# Substitutions in a minibinder against a pentapeptide repeat protein

A lone tryptophan, set in a loop near the end of the chain, marked the binding site on the target, a pentapeptide repeat domain protein from Cyanophyceae. Its partner was a 90-residue helical minibinder. All structures and outcomes here were computed, with no affinity measurements behind them.

Target sequence: MSKKLVDASELLNRYAAGERDFSNIYIEGSDELASTNLSGIILNGAVVAEMLLDNINLSASKLRETDFGQASLYGANLCGVDLTRANLRYAVLDSANLSDACLVDAHLKGASMGNVNFTRCNLSGAKLSENPWFEGAIFCNTTMPDGSIRTNNT

Starting binder sequence: MRRRRFKSWKERIDYAIEHYKKTGNASEPLRALRQIPEEGEEGFEEFVELVEKLRELDEEEAEELKREAYRFFKEEGLEELAERLKRRLE

In the starting model, binder helix 2 lay across target L52, Y74 and V92, while helix 4 reached target Y90, K109 and the tryptophan, W133. Each design was made from, and compared with, the best one so far, called the incumbent.

## Design 1: E76->Q

Replacing E76 in binder helix 4 with glutamine made predicted affinity fall sharply. The glutamate had rested against target Y90, hydrogen-bonded to it and formed a salt bridge with target K109. The variant could not be placed reliably on the target. Glutamine has a similar size but no charge, which suggested that the carboxylate mattered beside the lysine. E76 was retained.

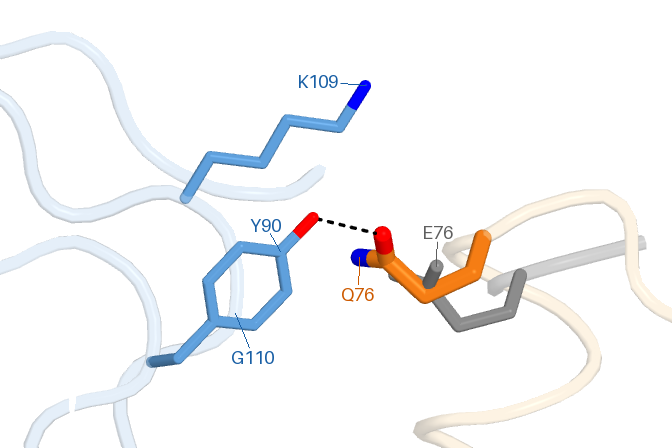
E76->Q near target Y90, K109 and G110, with the old side chain gray, the new one orange and target residues blue. The close-ups each come from a single predicted structure, whose polar contacts are dashed; some don't hold up in repeat predictions, and the text doesn't count them.

## Design 2: E75->L

With E75->L in helix 4, the binder was less likely to bind, by the model. E75 had hydrogen-bonded to the backbone of target E130 and N131, despite the nearby negative charge of E130. Leucine touched target S129 and N131 but could not supply those bonds, and binder E68 lost its hydrogen bond to target W133. These losses apparently outweighed both the relief from repulsion and new contacts elsewhere, so the incumbent stood.

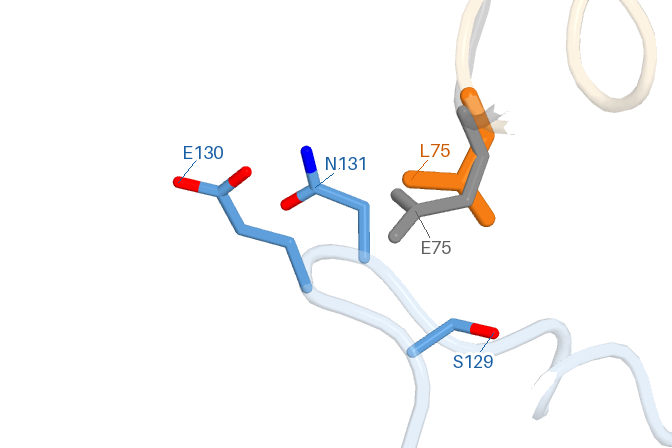
E75->L beside target S129, E130 and N131.

## Design 3: E68->Y

The helix 4 substitution E68->Y was expected to hurt greatly. Although close to the like-charged target D94, E68 had hydrogen-bonded to target S112 and W133 and lain against the tryptophan. No trustworthy complex emerged with tyrosine, whose rigid ring may have fitted this space poorly. The substitution was discarded.

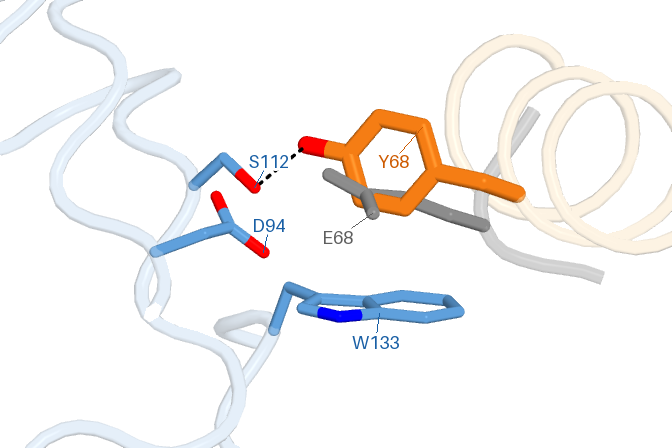
E68->Y with target D94, S112 and W133.

## Design 4: L30->M and E76->P

Combining L30->M in helix 2 with E76->P in helix 4 lowered predicted affinity steeply. Binder L30 had nestled among target Y74, V92 and D94, while E76 had engaged target Y90 and K109. The variant's position was uncertain. Proline removes the charge and tends to disrupt helices, making it a plausible cause, but the methionine's effect could not be separated. Neither was kept.

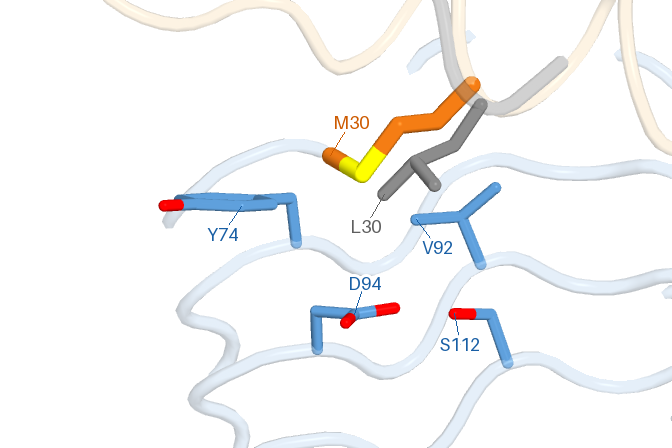
L30->M among target Y74, V92, D94 and S112.

## Design 5: M1->F

M1->F, in the binder's N-terminal loop, left predicted affinity about the same. Methionine had only grazed target E28 and G29, whereas phenylalanine settled against target Y26, A49 and E50. Contacts made by a flexible chain end may barely repay the cost of ordering it. The incumbent kept M1.

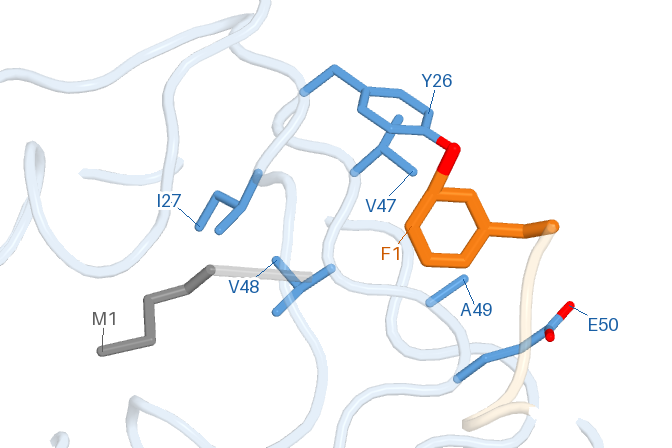
M1->F near target Y26, A49 and E50, with the old binder laid onto the new pose.

## Design 6: E68->R

Reversing a helix 4 charge with E68->R made the binder about as likely to bind as before, by the model. Arginine turned the repulsion from target D94 into a salt bridge, kept a hydrogen bond to target S112 and still lay against target W133. However, the hydrogen bond to W133 disappeared, as did contact between binder L30 and target Y74. Gains and losses seemed to cancel, and E68 stayed.

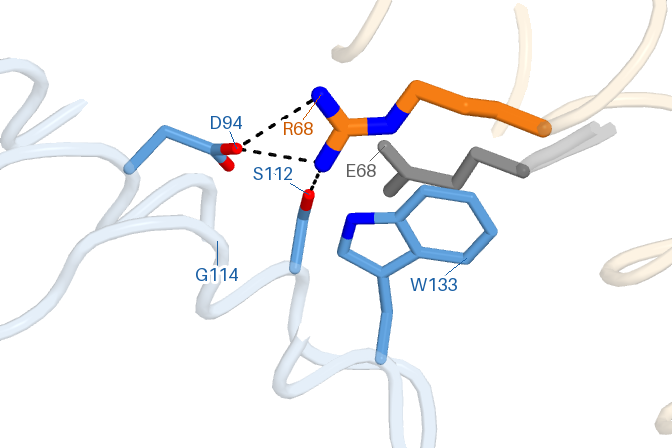
E68->R beside target D94, S112 and W133.

## Design 7: E28->A and L30->R

The modelled interface deteriorated when helix 2 received E28->A and L30->R. Alanine scarcely reached target L52, against which binder E28 had rested. Arginine only skimmed target V92 and D94, giving up the leucine's fit against them and target Y74. New contacts from binder Y15 and R31 did not compensate. Poorer cover of a partly hydrophobic surface was a likely explanation, though neither substitution could be blamed individually. Both were dropped.

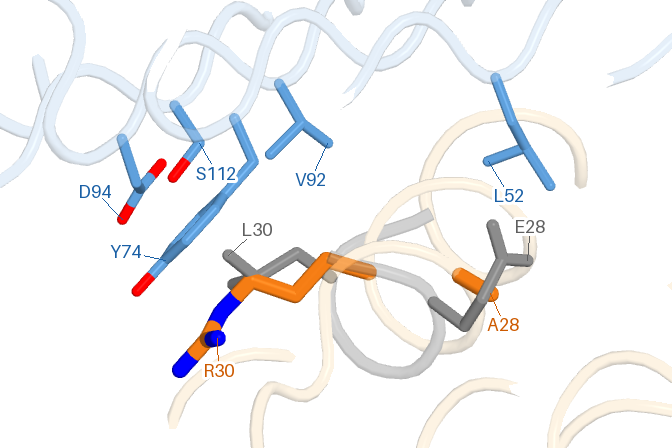
E28->A and L30->R with target L52, Y74, V92 and D94.

## Design 8: R71->H

Predicted affinity rose with R71->H in helix 4. Arginine had simply leaned on target W133. Histidine preserved that contact, also touched target N131 and hydrogen-bonded to its backbone, although binder E75 lost its packing against target S129 and E130. A compact ring able to form hydrogen bonds appeared to suit this target loop better than a long, flexible cation. This design became the incumbent.

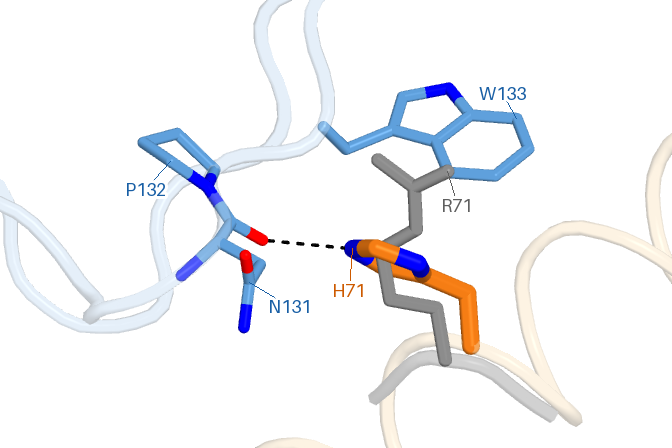
R71->H next to target N131, P132 and W133.

## Design 9: A26->L

A26->L, in the loop before binder helix 2, was expected to make little difference. Alanine and leucine alike made only glancing contact with target Y74. The larger side chain apparently found no additional target surface to bury, and it was not carried forward.

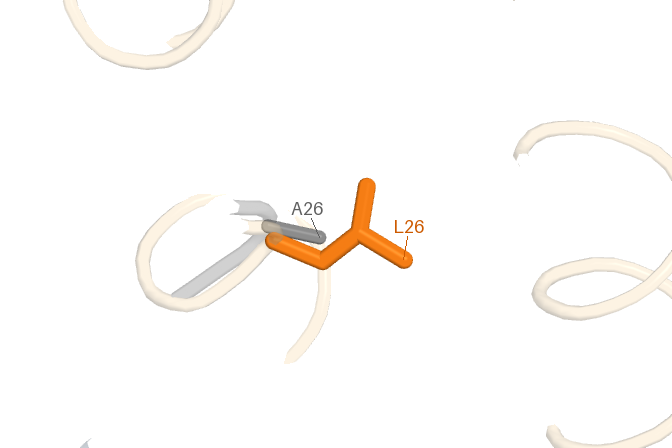
A26->L, with no target residue close enough to be drawn.

## Design 10: N25->R

In the same loop, N25->R made the binder far less likely to bind, by the model. Asparagine had sat against target Y74, but the arginine variant had no dependable placement. A long, charged side chain may have been hard to accommodate there, although no new contacts were available to confirm this. N25 remained.

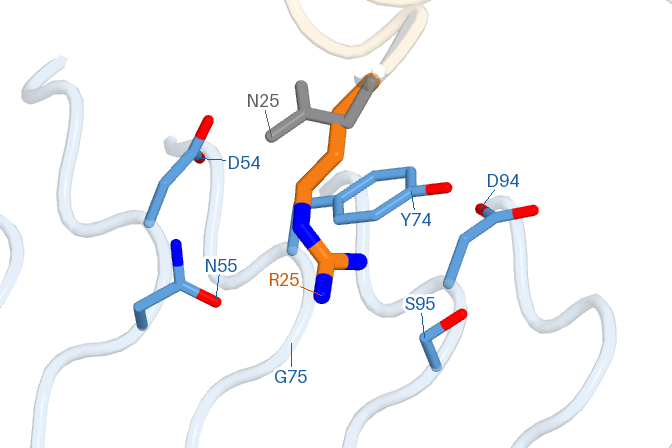
N25->R near target D54, Y74 and D94, with the variant laid onto the earlier design's pose.

## Design 11: E68->Y

E68->Y, now made in the incumbent carrying H71, caused a large fall in predicted affinity. Tyrosine lay against target S112 and W133 but made neither of the glutamate's hydrogen bonds to them. Binder R34 also lost contact with S112 and switched its backbone hydrogen bond from target G110 to target Y90. The ring thus seemed to disturb a polar network extending beyond its own position. It was rejected.

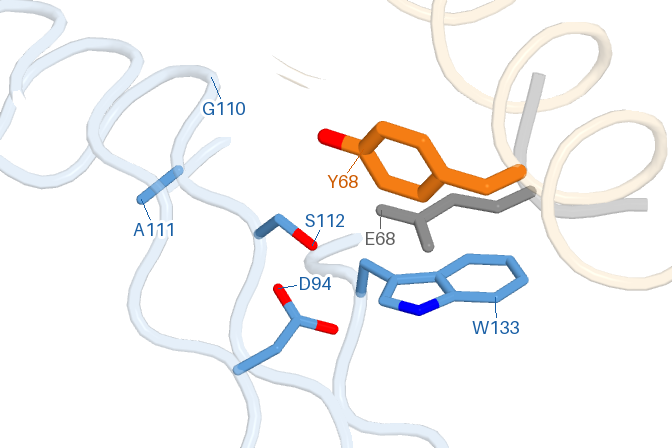
E68->Y among target D94, G110, S112 and W133.

## Design 12: N25->R and A26->L

Together, the loop substitutions N25->R and A26->L were expected to hurt severely. Binder N25 had contacted target Y74 and A26 had brushed it, whereas the variant gave no credible bound arrangement. Designs 9 and 10 had tested each alone on this incumbent and pointed to arginine as the cause, with leucine offering no rescue. The incumbent was unchanged.

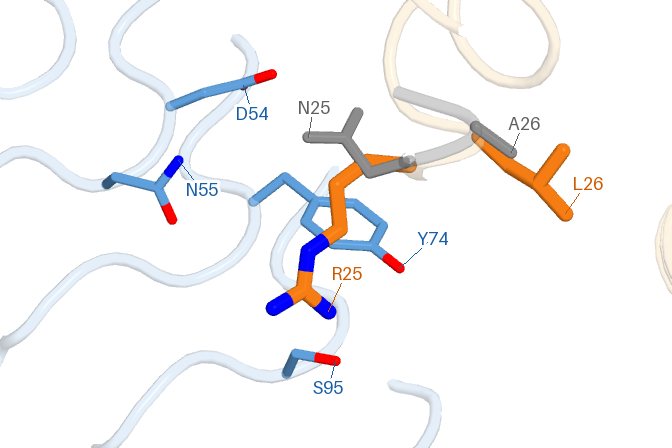
N25->R and A26->L near target D54, N55, Y74 and S95, with the variant laid onto the earlier design's pose.

## Design 13: G40->P and E61->K

With G40->P in helix 3 and E61->K in helix 4, the modelled interface improved. Neither position touched the target consistently, before or after. Elsewhere, binder R3 gained a hydrogen bond to the backbone of target G29 and contact with target A49. Proline might have stiffened the binder, and lysine might have complemented the acidic target at a distance, but the contacts established neither explanation. Both substitutions joined H71 in the new incumbent, their separate contributions unknown.

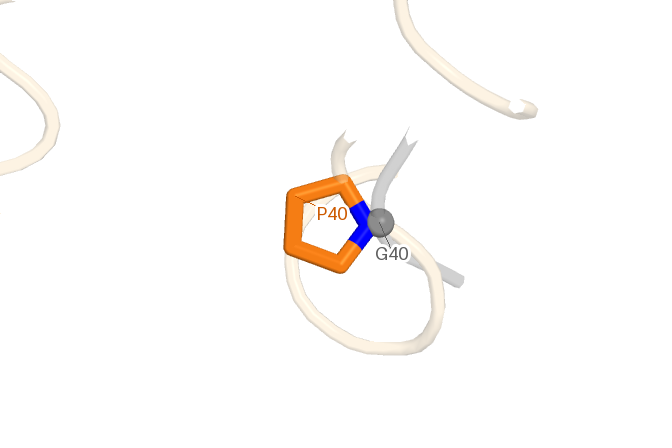
G40->P, with no target residue near enough to appear.

## Design 14: A26->L and H71->R

Pairing the loop substitution A26->L with the helix 4 reversion H71->R lowered predicted affinity. Position 26 still hardly met target Y74. Arginine retained contact with target W133 but lost the histidine's packing and backbone hydrogen bond at target N131, and binder E75 also lost a hydrogen bond to N131. Given designs 8 and 9, the reversion was the probable cause. A26 and H71 were kept.

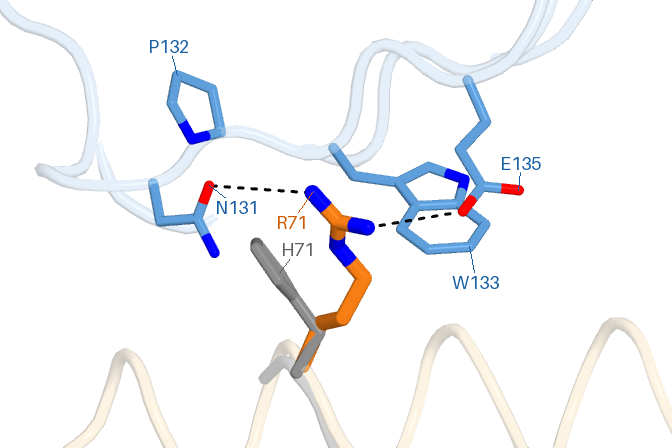
H71->R beside target N131, P132, W133 and E135.

## Design 15: M1->R and R67->Y

The modelled interface deteriorated with M1->R at the N-terminus and R67->Y in helix 4. Both original residues had made only marginal contact. The new arginine formed a salt bridge with target E28, and the tyrosine rested on target W133. These seemingly favorable contacts did not explain the result, and neither substitution was adopted.

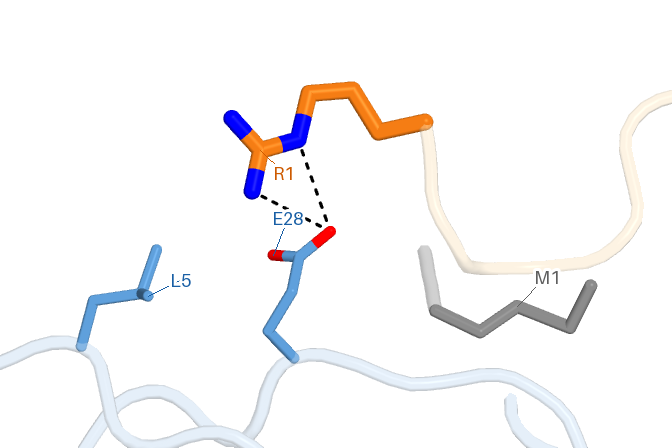
M1->R near target L5 and E28, with the old binder laid onto the new pose.

## Design 16: E28->Y

Predicted affinity dropped markedly with E28->Y in helix 2. The binder's glutamate had lain against target L52, presumably through its aliphatic stem. Although tyrosine might seem a natural partner for leucine, the variant could not be positioned with confidence. Excess bulk was one possible reason, and the glutamate stayed.

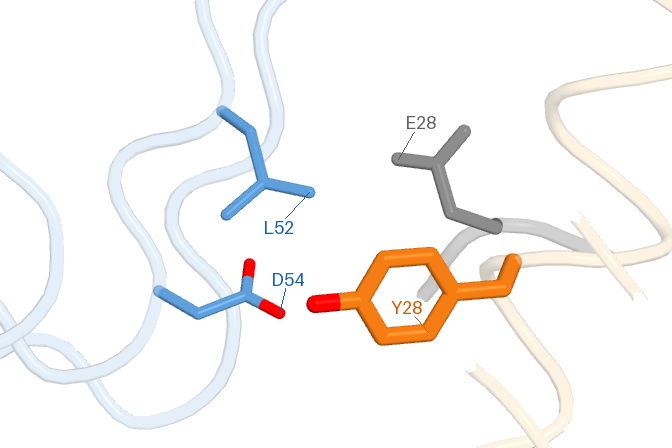
E28->Y near target L52 and D54, with the variant laid onto the earlier design's pose.

## Design 17: E75->K

The helix 4 charge reversal E75->K left the binder much less likely to bind, by the model. Lysine touched target E130 and N131 but lost the glutamate's hydrogen bonds to their backbone and to the N131 side chain. Binder R3 also parted from target A49. As in design 2, accepting hydrogen bonds from this loop seemed more important than avoiding its negative charge. E75 was retained.

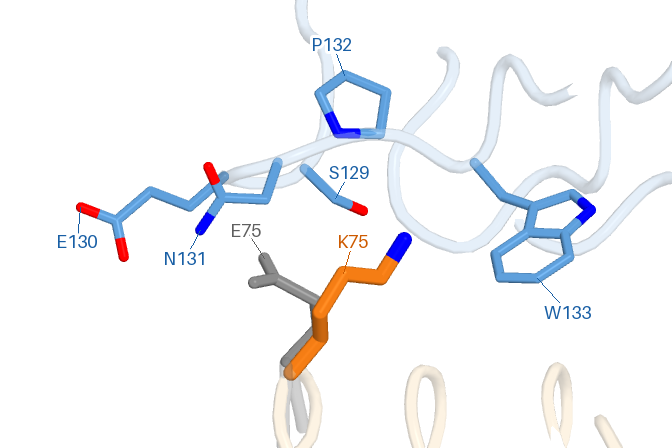
E75->K alongside target S129, E130, N131 and W133.

## Design 18: F72->N

F72->N in helix 4 was expected to hurt substantially. Phenylalanine had pressed against target Y90, whereas the smaller, polar asparagine made no lasting target contact. Binder E76 lost its hydrogen bond to Y90, and farther away binder R3 and R4 lost interactions with target Y26 and D31, respectively. The aromatic ring probably helped seat the binder as well as covering Y90. The incumbent kept F72.

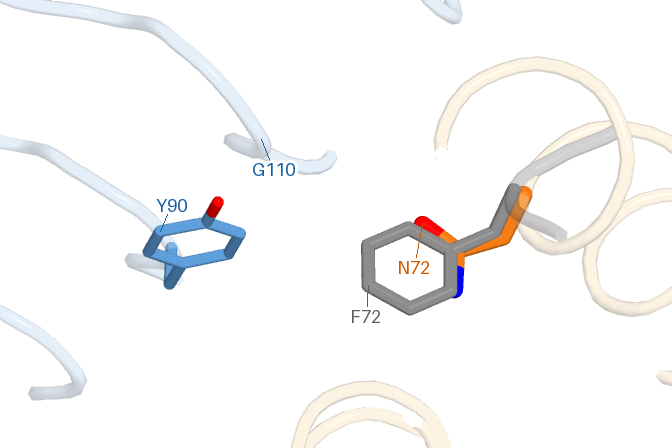
F72->N with target Y90 and G110.

## The combination of G40->P, E61->K and R71->H

Design 13 was the best overall, carrying G40->P, E61->K and R71->H. By the model, it was far more likely to bind than the starting binder, and its interface was predicted with confidence.

Final binder sequence: MRRRRFKSWKERIDYAIEHYKKTGNASEPLRALRQIPEEPEEGFEEFVELVEKLRELDEEKAEELKREAYHFFKEEGLEELAERLKRRLE

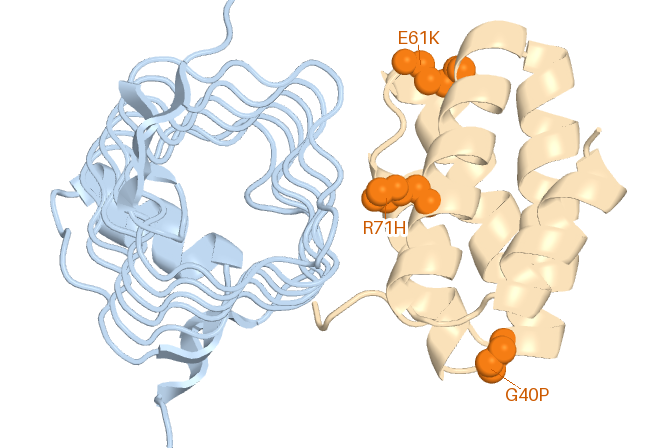
The whole final complex, with the target pale blue, the binder pale orange and the side chains from G40->P, E61->K and R71->H as orange spheres.

## What this target wanted from a binder

The predictions favored a closely matched set of side chains on binder helix 4. Aromatic F72 covered target Y90, and acidic E76 linked that tyrosine with target K109. Binder H71 and E75 hydrogen-bonded to the target loop leading to W133, where a compact polar ring and a carboxylate did best. Binder position 68 accepted glutamate or arginine, both flexible and able to hydrogen-bond to target S112, but not tyrosine.

In and around helix 2, the favored binder kept small, polar N25 and S27 against target Y74, E28 against target L52 and hydrophobic L30 against target V92. Binder R3, R31 and R34 hydrogen-bonded to the target backbone, and R4 paired with target D31, although these arginines were never varied. Away from the interface, the predictions favored binder P40 and K61 as a pair.

The predictions argued against arginine at binder position 25, tyrosine at 28, a small polar residue at 72 and loss of the carboxylate at 75 or 76. Neither extra contact at the first residue nor charge reversal beside an acidic target residue was enough to raise predicted affinity.